Designing a nanobody against a charged helical surface of a rice K-box protein

A surface crowded with charges of both signs poses an awkward chemical problem. Its side chains are already well served by water, and a binder must repay the cost of displacing that water without bringing like charges together. The site considered here, on a K-box domain-containing protein from Oryza, is such a surface: its helices present arginines and lysines, aspartates and glutamates, and a few nonpolar residues among them. Every structure and every effect on binding described here is predicted by computation, not measured.

Target sequence: MVTGREEEGRHHRVEEATEKEMVIAVDTNDKEGKATMLDDEKAILEQQIVTETARLEELRRINRKLEIKLIVCDLMSGRRNNLDDLSVDILEDVQMAIVKHRLEIRKRIKELRSMDSSKPT

Starting nanobody: QVQLQESGGGLVQAGGSLRLSCAASGTIFSIYTMGWYRQAPGKERELVAGIDDDGATNYADSVKSRFTISRDNAKNTVYLQMNSLKPEDTAVYYCAARLFGSPGTRYWGQGTQVTVSS

Modelled complex:
Amino acid sequence: MVTGREEEGRHHRVEEATEKEMVIAVDTNDKEGKATMLDDEKAILEQQIVTETARLEELRRINRKLEIKLIVCDLMSGRRNNLDDLSVDILEDVQMAIVKHRLEIRKRIKELRSMDSSKPT
Amino acid sequence: QVQLQESGGGLVQAGGSLRLSCAASGTIFSIYTMGWYRQAPGKERELVAGIDDDGATNYADSVKSRFTISRDNAKNTVYLQMNSLKPEDTAVYYCAARLFGSPGTRYWGQGTQVTVSS
Repeated sequence: MVTGREEEGRHHRVEEATEKEMVIAVDTNDKEGKATMLDDEKAILEQQIVTETARLEELRRINRKLEIKLIVCDLMSGRRNNLDDLSVDILEDVQMAIVKHRLEIRKRIKELRSMDSSKPT
Repeated sequence: QVQLQESGGGLVQAGGSLRLSCAASGTIFSIYTMGWYRQAPGKERELVAGIDDDGATNYADSVKSRFTISRDNAKNTVYLQMNSLKPEDTAVYYCAARLFGSPGTRYWGQGTQVTVSS
């Protein structure tokens, strides 16, 4: 509505006249205050972008690890019976995941054997 | 973009030791799986040692117990300590970086020559 826009414009003009007095006093403070507030707001937004980007990368990292674990699980369950569609890169990741599980099992075996040996009586 | 720079190669007598270093820039180093590969003349490039973002390691059978891969995330650097070197270890050694579970692009360094004389 043009009248609504003119009322916003007239409201803007009346506020602009009152705001012009406030803007002159606030424009002197407000140049320093506005610049400081804009710098603060920019810094907050930049930090939020950094934080959210780091969160996204962490979620992507977790998801990639889960995808490899699923391949290993499918091999162990017999749901997958060959490796023909997997790239060398993925095969190396699967190999690393298997090595990690073997090491975890070996560590647990050593822990259990150590507990048995150190039992009194 | 990830940029990798190897150093520490050279000529060494059999039984000697070398430590290779690979400095990484241009990315978040801590989320990458790092690896050392080597290529001797007339042979295919082969994985020597890998270290993932959790610090888990794996080694080629031919270098197991003689070579140690490690990483320092504060310095964005991965190392390969090579002990009990043999003439068959002679190769160009390449540092590589890749995101675990993400096939396709792997970043390579320029390589560093390691020569083991008998």

Residues are numbered sequentially along each chain, without an antibody numbering scheme. Each variant is made from, and compared with, the best design so far, called the incumbent.

1. Phenylalanine in place of Leu99, in the binder's CDR3, is predicted to diminish binding greatly. The leucine lies against target Arg64, whereas the variant has no reliable placement on the target. A rigid ring may fit poorly where a smaller aliphatic group sits. Leu99 stays.

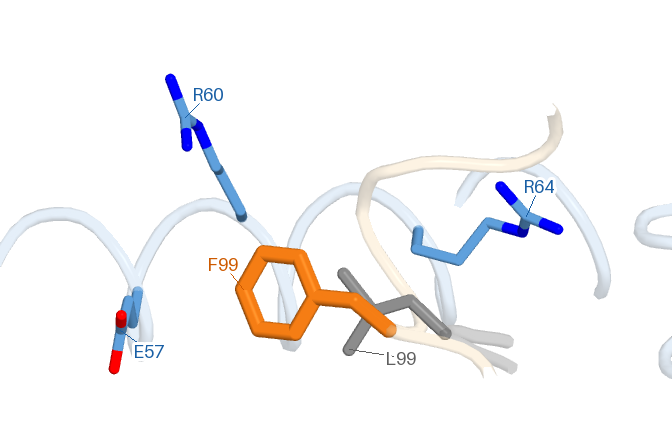
Phenylalanine in place of Leu99 near target Glu57, Arg60 and Arg64, with the old side chain gray, the new one orange and target residues blue. Only one of the repeated predictions is pictured each time, with dashes for its possible hydrogen bonds; only those that persist from model to model count as bonds in the text.

2. With tyrosine in place of Asp53, in CDR2, computed binding goes down sharply. The aspartate forms salt bridges with target Arg61 and Lys65, and without it the model finds no trustworthy arrangement. A bulky, neutral phenol is presumably a poor substitute for a compact carboxylate beside these positive charges. The change is dropped.

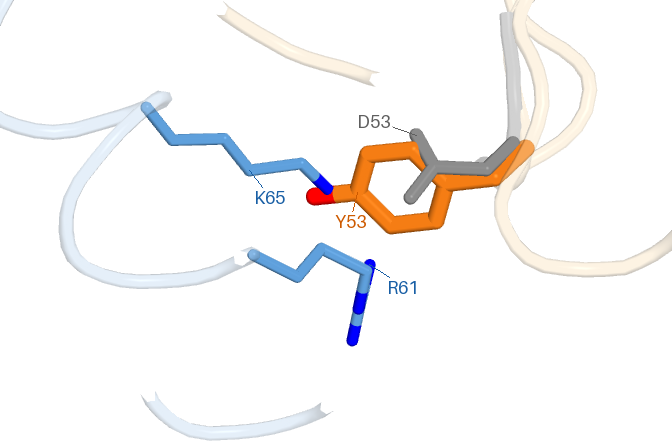
Tyrosine in place of Asp53, laid onto the earlier design's pose, with target Arg61 and Lys65.

3. Serine in place of Asp52, also in CDR2, scores above the incumbent and succeeds it. A salt bridge to target Lys100 gives way to a faint touch on target Met96. Binder Asp54 loses its pairing with target Arg61, while binder Asn58 trades contact with Met96 for packing and a hydrogen bond at target Gln95. The contacts do not readily explain the gain, though removing a charge from beside the nonpolar methionine, and from a run of aspartates, may contribute.

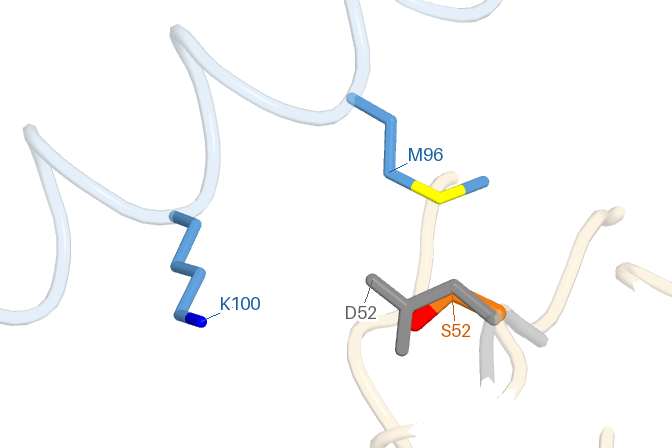
Serine in place of Asp52, with target Met96 and Lys100.

4. Alanine in place of Gly50 and asparagine in place of Asp53, in CDR2, with histidine in place of Arg98, in CDR3, are expected to hurt badly. No dependable complex emerges. In the incumbent, Gly50 grazes target Met96, Asp53 pairs with target Arg61 and Lys65, and Arg98 pairs with target Asp89 and Asp93. Asparagine is neutral and histidine mostly so, making lost charge pairing a plausible cause, but no single change can be blamed. None is kept.

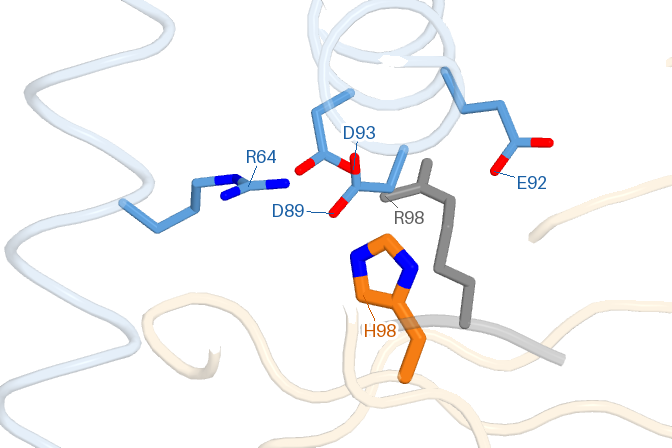
Histidine in place of Arg98, with target Arg64, Asp89, Glu92 and Asp93.

5. Valine in place of Ile31, in CDR1, with aspartates in place of Arg98 and Ser102, in CDR3, scores far below the incumbent. The variant's position on the target is uncertain. Ile31 has no consistent contact in the incumbent, and Ser102 only brushes target Arg64 and Asp93. Reversing the charge of Arg98, next to target Asp89 and Asp93, probably creates repulsion, although that change is not tested alone. The incumbent stands.

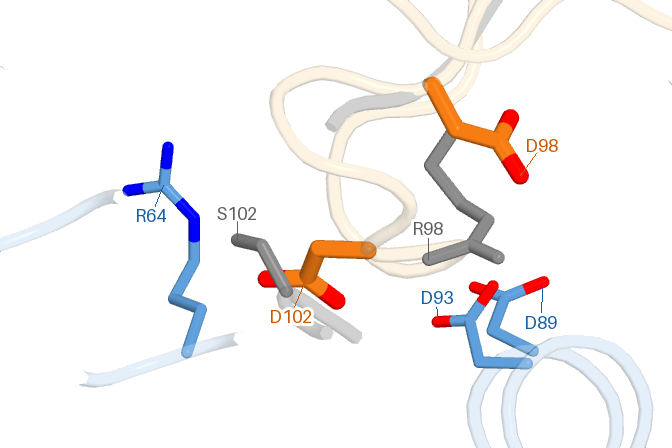
Aspartates in place of Ser102 and Arg98, laid onto the earlier design's pose, with target Arg64, Asp89 and Asp93.

6. Phenylalanine in place of Ala56, in CDR2, with tyrosine in place of Phe100 and leucine in place of Gly104, in CDR3, is predicted to diminish binding severely. Ala56 rests against target Lys100, Phe100 lies among target Lys65, Ile68, Asp93 and Met96, and the backbone of Gly104 hydrogen-bonds to target Asp89. Each change adds bulk at an existing contact, so crowding may be why no credible binding mode remains. All are discarded.

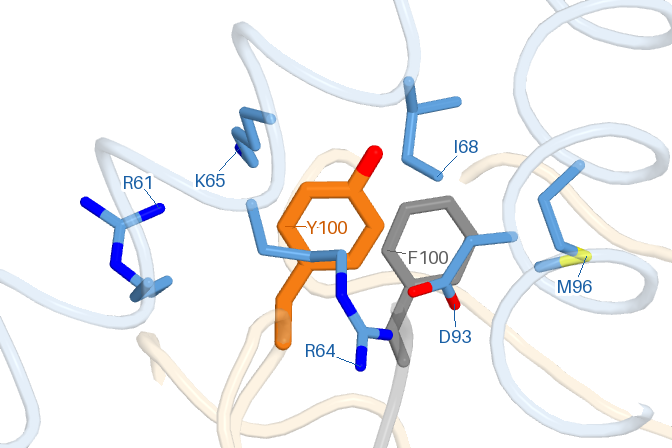
Tyrosine in place of Phe100, with target Arg61, Arg64, Lys65, Ile68, Asp93 and Met96.

7. With isoleucine in place of Asn58, in CDR2, computed binding goes up. The asparagine touches and hydrogen-bonds to target Gln95; the isoleucine gives up that bond but spreads across target Glu92, Gln95 and Met96. Covering the methionine and the carbon stems of its polar neighbours appears to be worth more than the hydrogen bond. This variant becomes the incumbent.

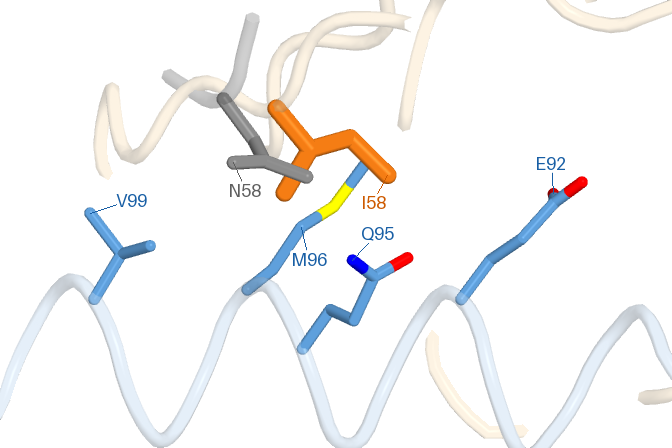
Isoleucine in place of Asn58, with target Glu92, Gln95, Met96 and Val99.

8. Asparagine in place of Ser52, in CDR2, with isoleucine in place of Phe100 and glutamine in place of Gly101, in CDR3, is predicted to boost binding. Asn52 keeps the contact with target Met96 that the serine now makes. Ile100 sits against target Arg64, Lys65 and Asp93, giving up Ile68, Met96 and a backbone hydrogen bond to Arg64. Gln101 exchanges the glycine's backbone bond to Asp93 for a hydrogen bond to target Glu57 and contact with target Arg60 and Arg61. Binder Arg98 adds a salt bridge to target Glu92 as binder Tyr37 loses its bond there, and binder Pro103 replaces Leu99 against Arg64. The loop seems to find a better seat, but the credit cannot be divided. All three changes are carried forward.

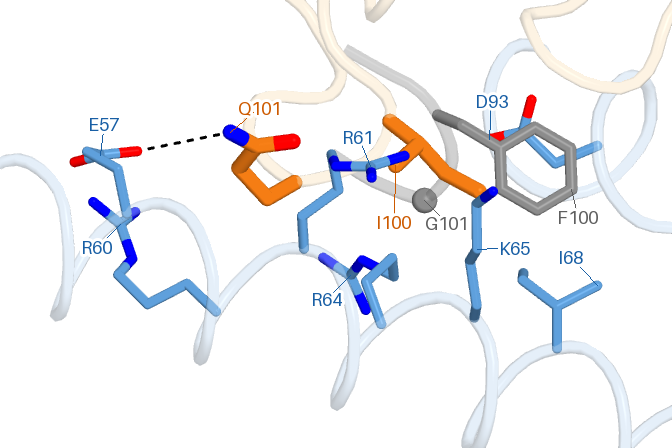
Isoleucine in place of Phe100 and glutamine in place of Gly101, with target Glu57, Arg60, Arg61, Arg64, Lys65, Ile68 and Asp93.

9. Glutamate in place of Ser102, in CDR3, leaves computed binding about level. The serine has no lasting contact, and the glutamate brings its negative charge near target Glu57. Solvent may screen the repulsion, but the new charge finds no partner. Ser102 is retained.

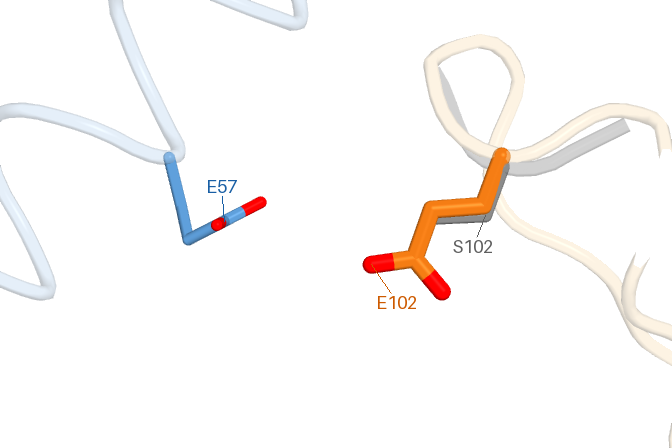
Glutamate in place of Ser102, with target Glu57.

10. Valine in place of Ala56, in CDR2, is expected neither to help nor to hurt appreciably. Both residues meet target Met96 and Val99. Valine also reaches target Lys100, but binder Asp54 stops lying against that lysine, so contact may simply be redistributed. Binder Tyr37 regains its hydrogen bond to target Glu92 with no net benefit. Ala56 stays.

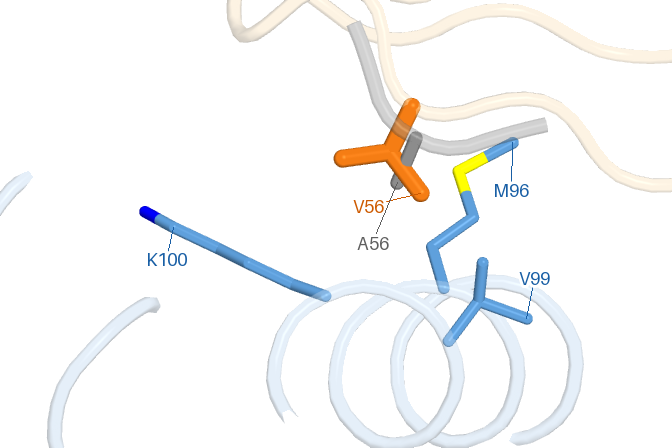
Valine in place of Ala56, with target Met96, Val99 and Lys100.

11. Glutamine in place of Asn52, in CDR2, scores below the incumbent. The longer amide still touches target Met96 and adds a hydrogen bond to target Asp93. However, binder Thr33 loses contact with Met96, and binder Asp54 loses its salt bridge to target Lys65 and its packing against target Lys100. The extra methylene seems to unsettle its neighbours, and the asparagine is kept.

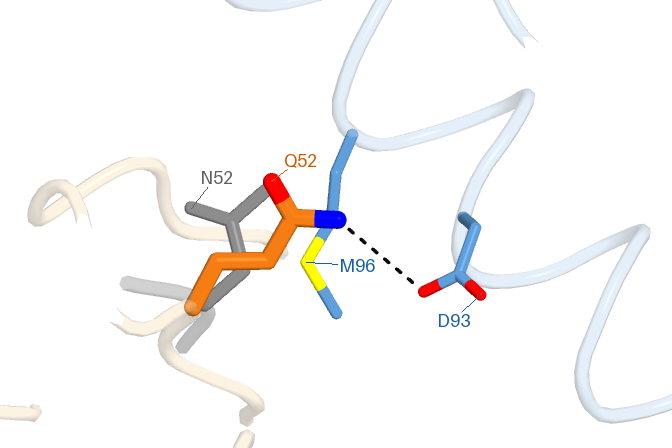
Glutamine in place of Asn52, with target Asp93 and Met96.

12. Leucine in place of Thr57, in CDR2, is expected to hurt binding. Either residue merely skims target Val99, and the variant even recovers the hydrogen bond from binder Tyr37 to target Glu92. The contacts do not account for the decline; threonine may better suit the nanobody's own local structure. It remains.

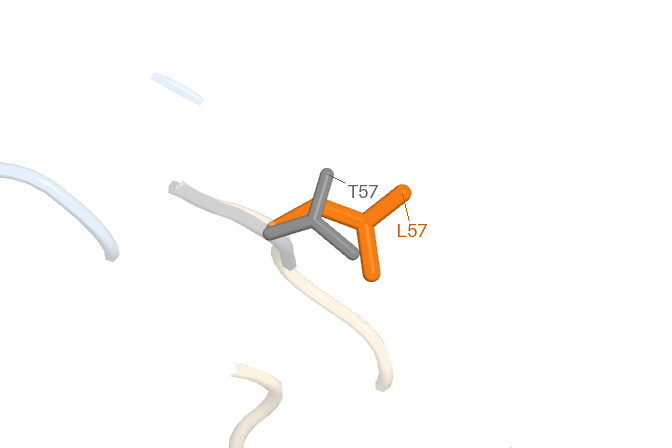
Leucine in place of Thr57, with no target residue close enough to be drawn.

13. With tryptophan in place of Asp54, in CDR2, and asparagine in place of Arg98 and aspartate in place of Gln101, in CDR3, computed binding goes down steeply. The variant cannot be positioned with any assurance. The changes remove the salt bridges from Asp54 to target Lys65 and Lys100 and from Arg98 to target Asp89, Glu92 and Asp93, and put an acid where Gln101 bonds to target Glu57. Any of these could be responsible, and none is adopted.

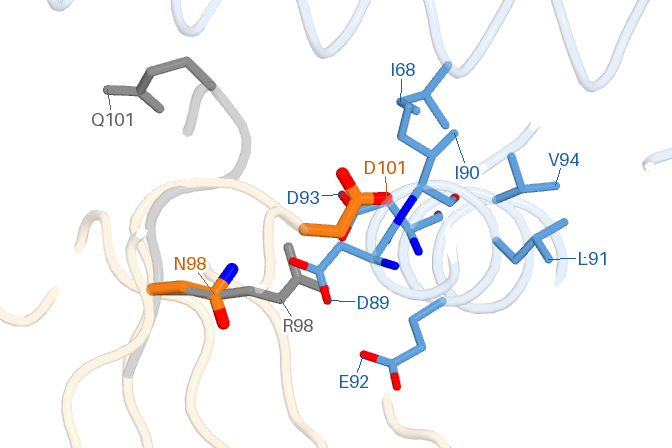
Aspartate in place of Gln101 and asparagine in place of Arg98, laid onto the earlier design's pose, with target residues including Asp89, Glu92 and Asp93.

14. Leucine in place of Gln101, in CDR3, scores far below the incumbent. It still lies against target Arg60 and Arg61 but cannot hydrogen-bond to target Glu57, and binder Pro103 loses contact with target Arg64. Since the two side chains are similar in size, the amide itself appears to matter, perhaps by holding the loop in position. Gln101 is retained.

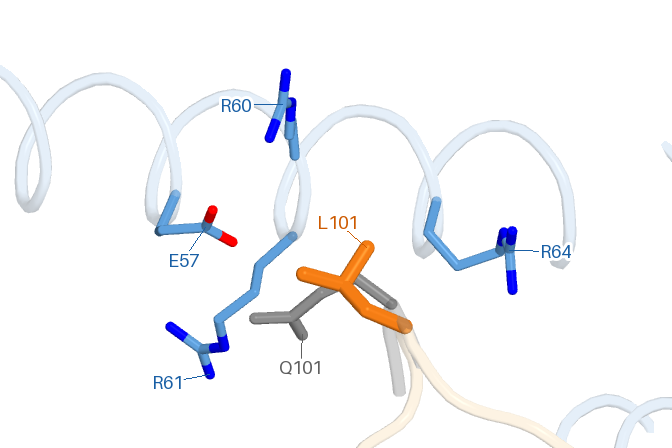
Leucine in place of Gln101, with target Glu57, Arg60, Arg61 and Arg64.

15. Proline in place of Asp53, arginine in place of Asp54 and lysine in place of Ala56, all in CDR2, are predicted to diminish binding greatly. No convincing complex forms in the model. An acidic loop that pairs with target Arg61, Lys65 and Lys100 turns basic, and the position facing target Met96 and Val99 acquires a charge. Repulsion is a likely cause, though proline may also distort the backbone. The incumbent is unchanged.

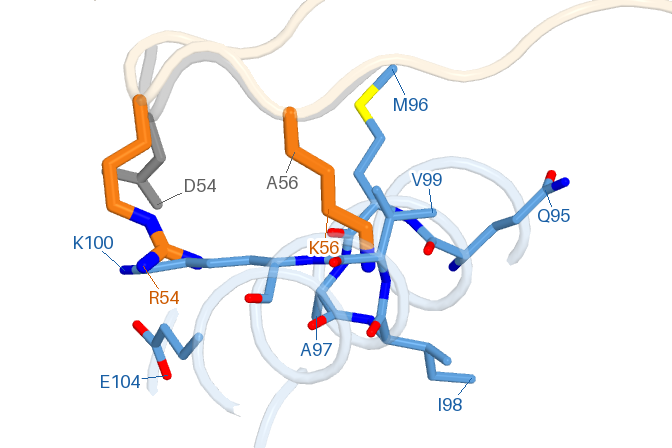
Arginine in place of Asp54 and lysine in place of Ala56, laid onto the earlier design's pose, with target residues including Met96, Val99 and Lys100.

16. With tyrosine in place of Ile58, in CDR2, computed binding goes down by a wide margin. The ring keeps contact with target Gln95 and Met96 but loses target Glu92, and binder Ala56 replaces Asp54 in lying against target Lys100. These modest shifts only partly explain so large a fall; a compact, branched side chain probably fits better than a long, flat one. Ile58 stays.

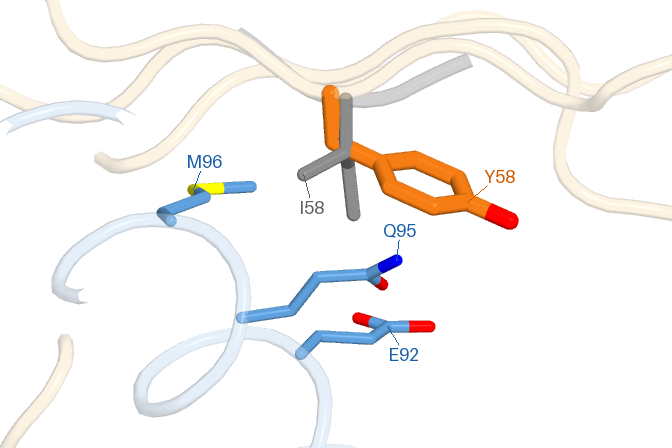
Tyrosine in place of Ile58, with target Glu92, Gln95 and Met96.

The best design overall is variant 8, which differs from the start in carrying Asn52, Ile58, Ile100 and Gln101. It scores far above the starting nanobody, and its interface is predicted with confidence.

Final nanobody: QVQLQESGGGLVQAGGSLRLSCAASGTIFSIYTMGWYRQAPGKERELVAGINDDGATIYADSVKSRFTISRDNAKNTVYLQMNSLKPEDTAVYYCAARLIQSPGTRYWGQGTQVTVSS

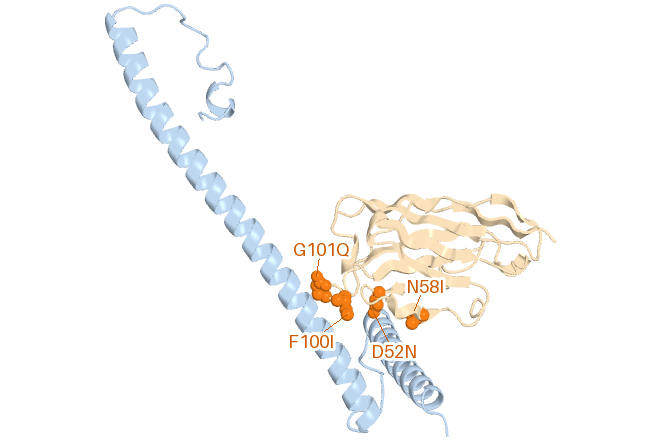
The whole final complex, with the target pale blue, the binder pale orange and the side chains that differ from the start as orange spheres.

The predictions favor a binder that answers each part of this site in kind. Binder Asp53 and Asp54 offer carboxylates to target Arg61, Lys65 and Lys100, while binder Arg98 and Arg106 meet the acidic patch around target Asp89 and Glu92. Only Asp53 among these is changed alone, so support for the others is less direct. Around target Met96, the preference is for compact, uncharged binder residues: serine or asparagine at 52, alanine or valine at 56, and isoleucine at 58. In CDR3, isoleucine at 100 accompanies a glutamine at 101 that can hydrogen-bond to target Glu57.

The predictions argue against aromatic rings at binder positions 53, 58 and 99, a longer amide at 52, leucine at 57 or 101, and combinations that remove or reverse the paired charges. An added hydrogen bond or salt bridge is no guarantee of better computed binding; on this surface it appears useful only when it leaves the neighbouring residues well seated.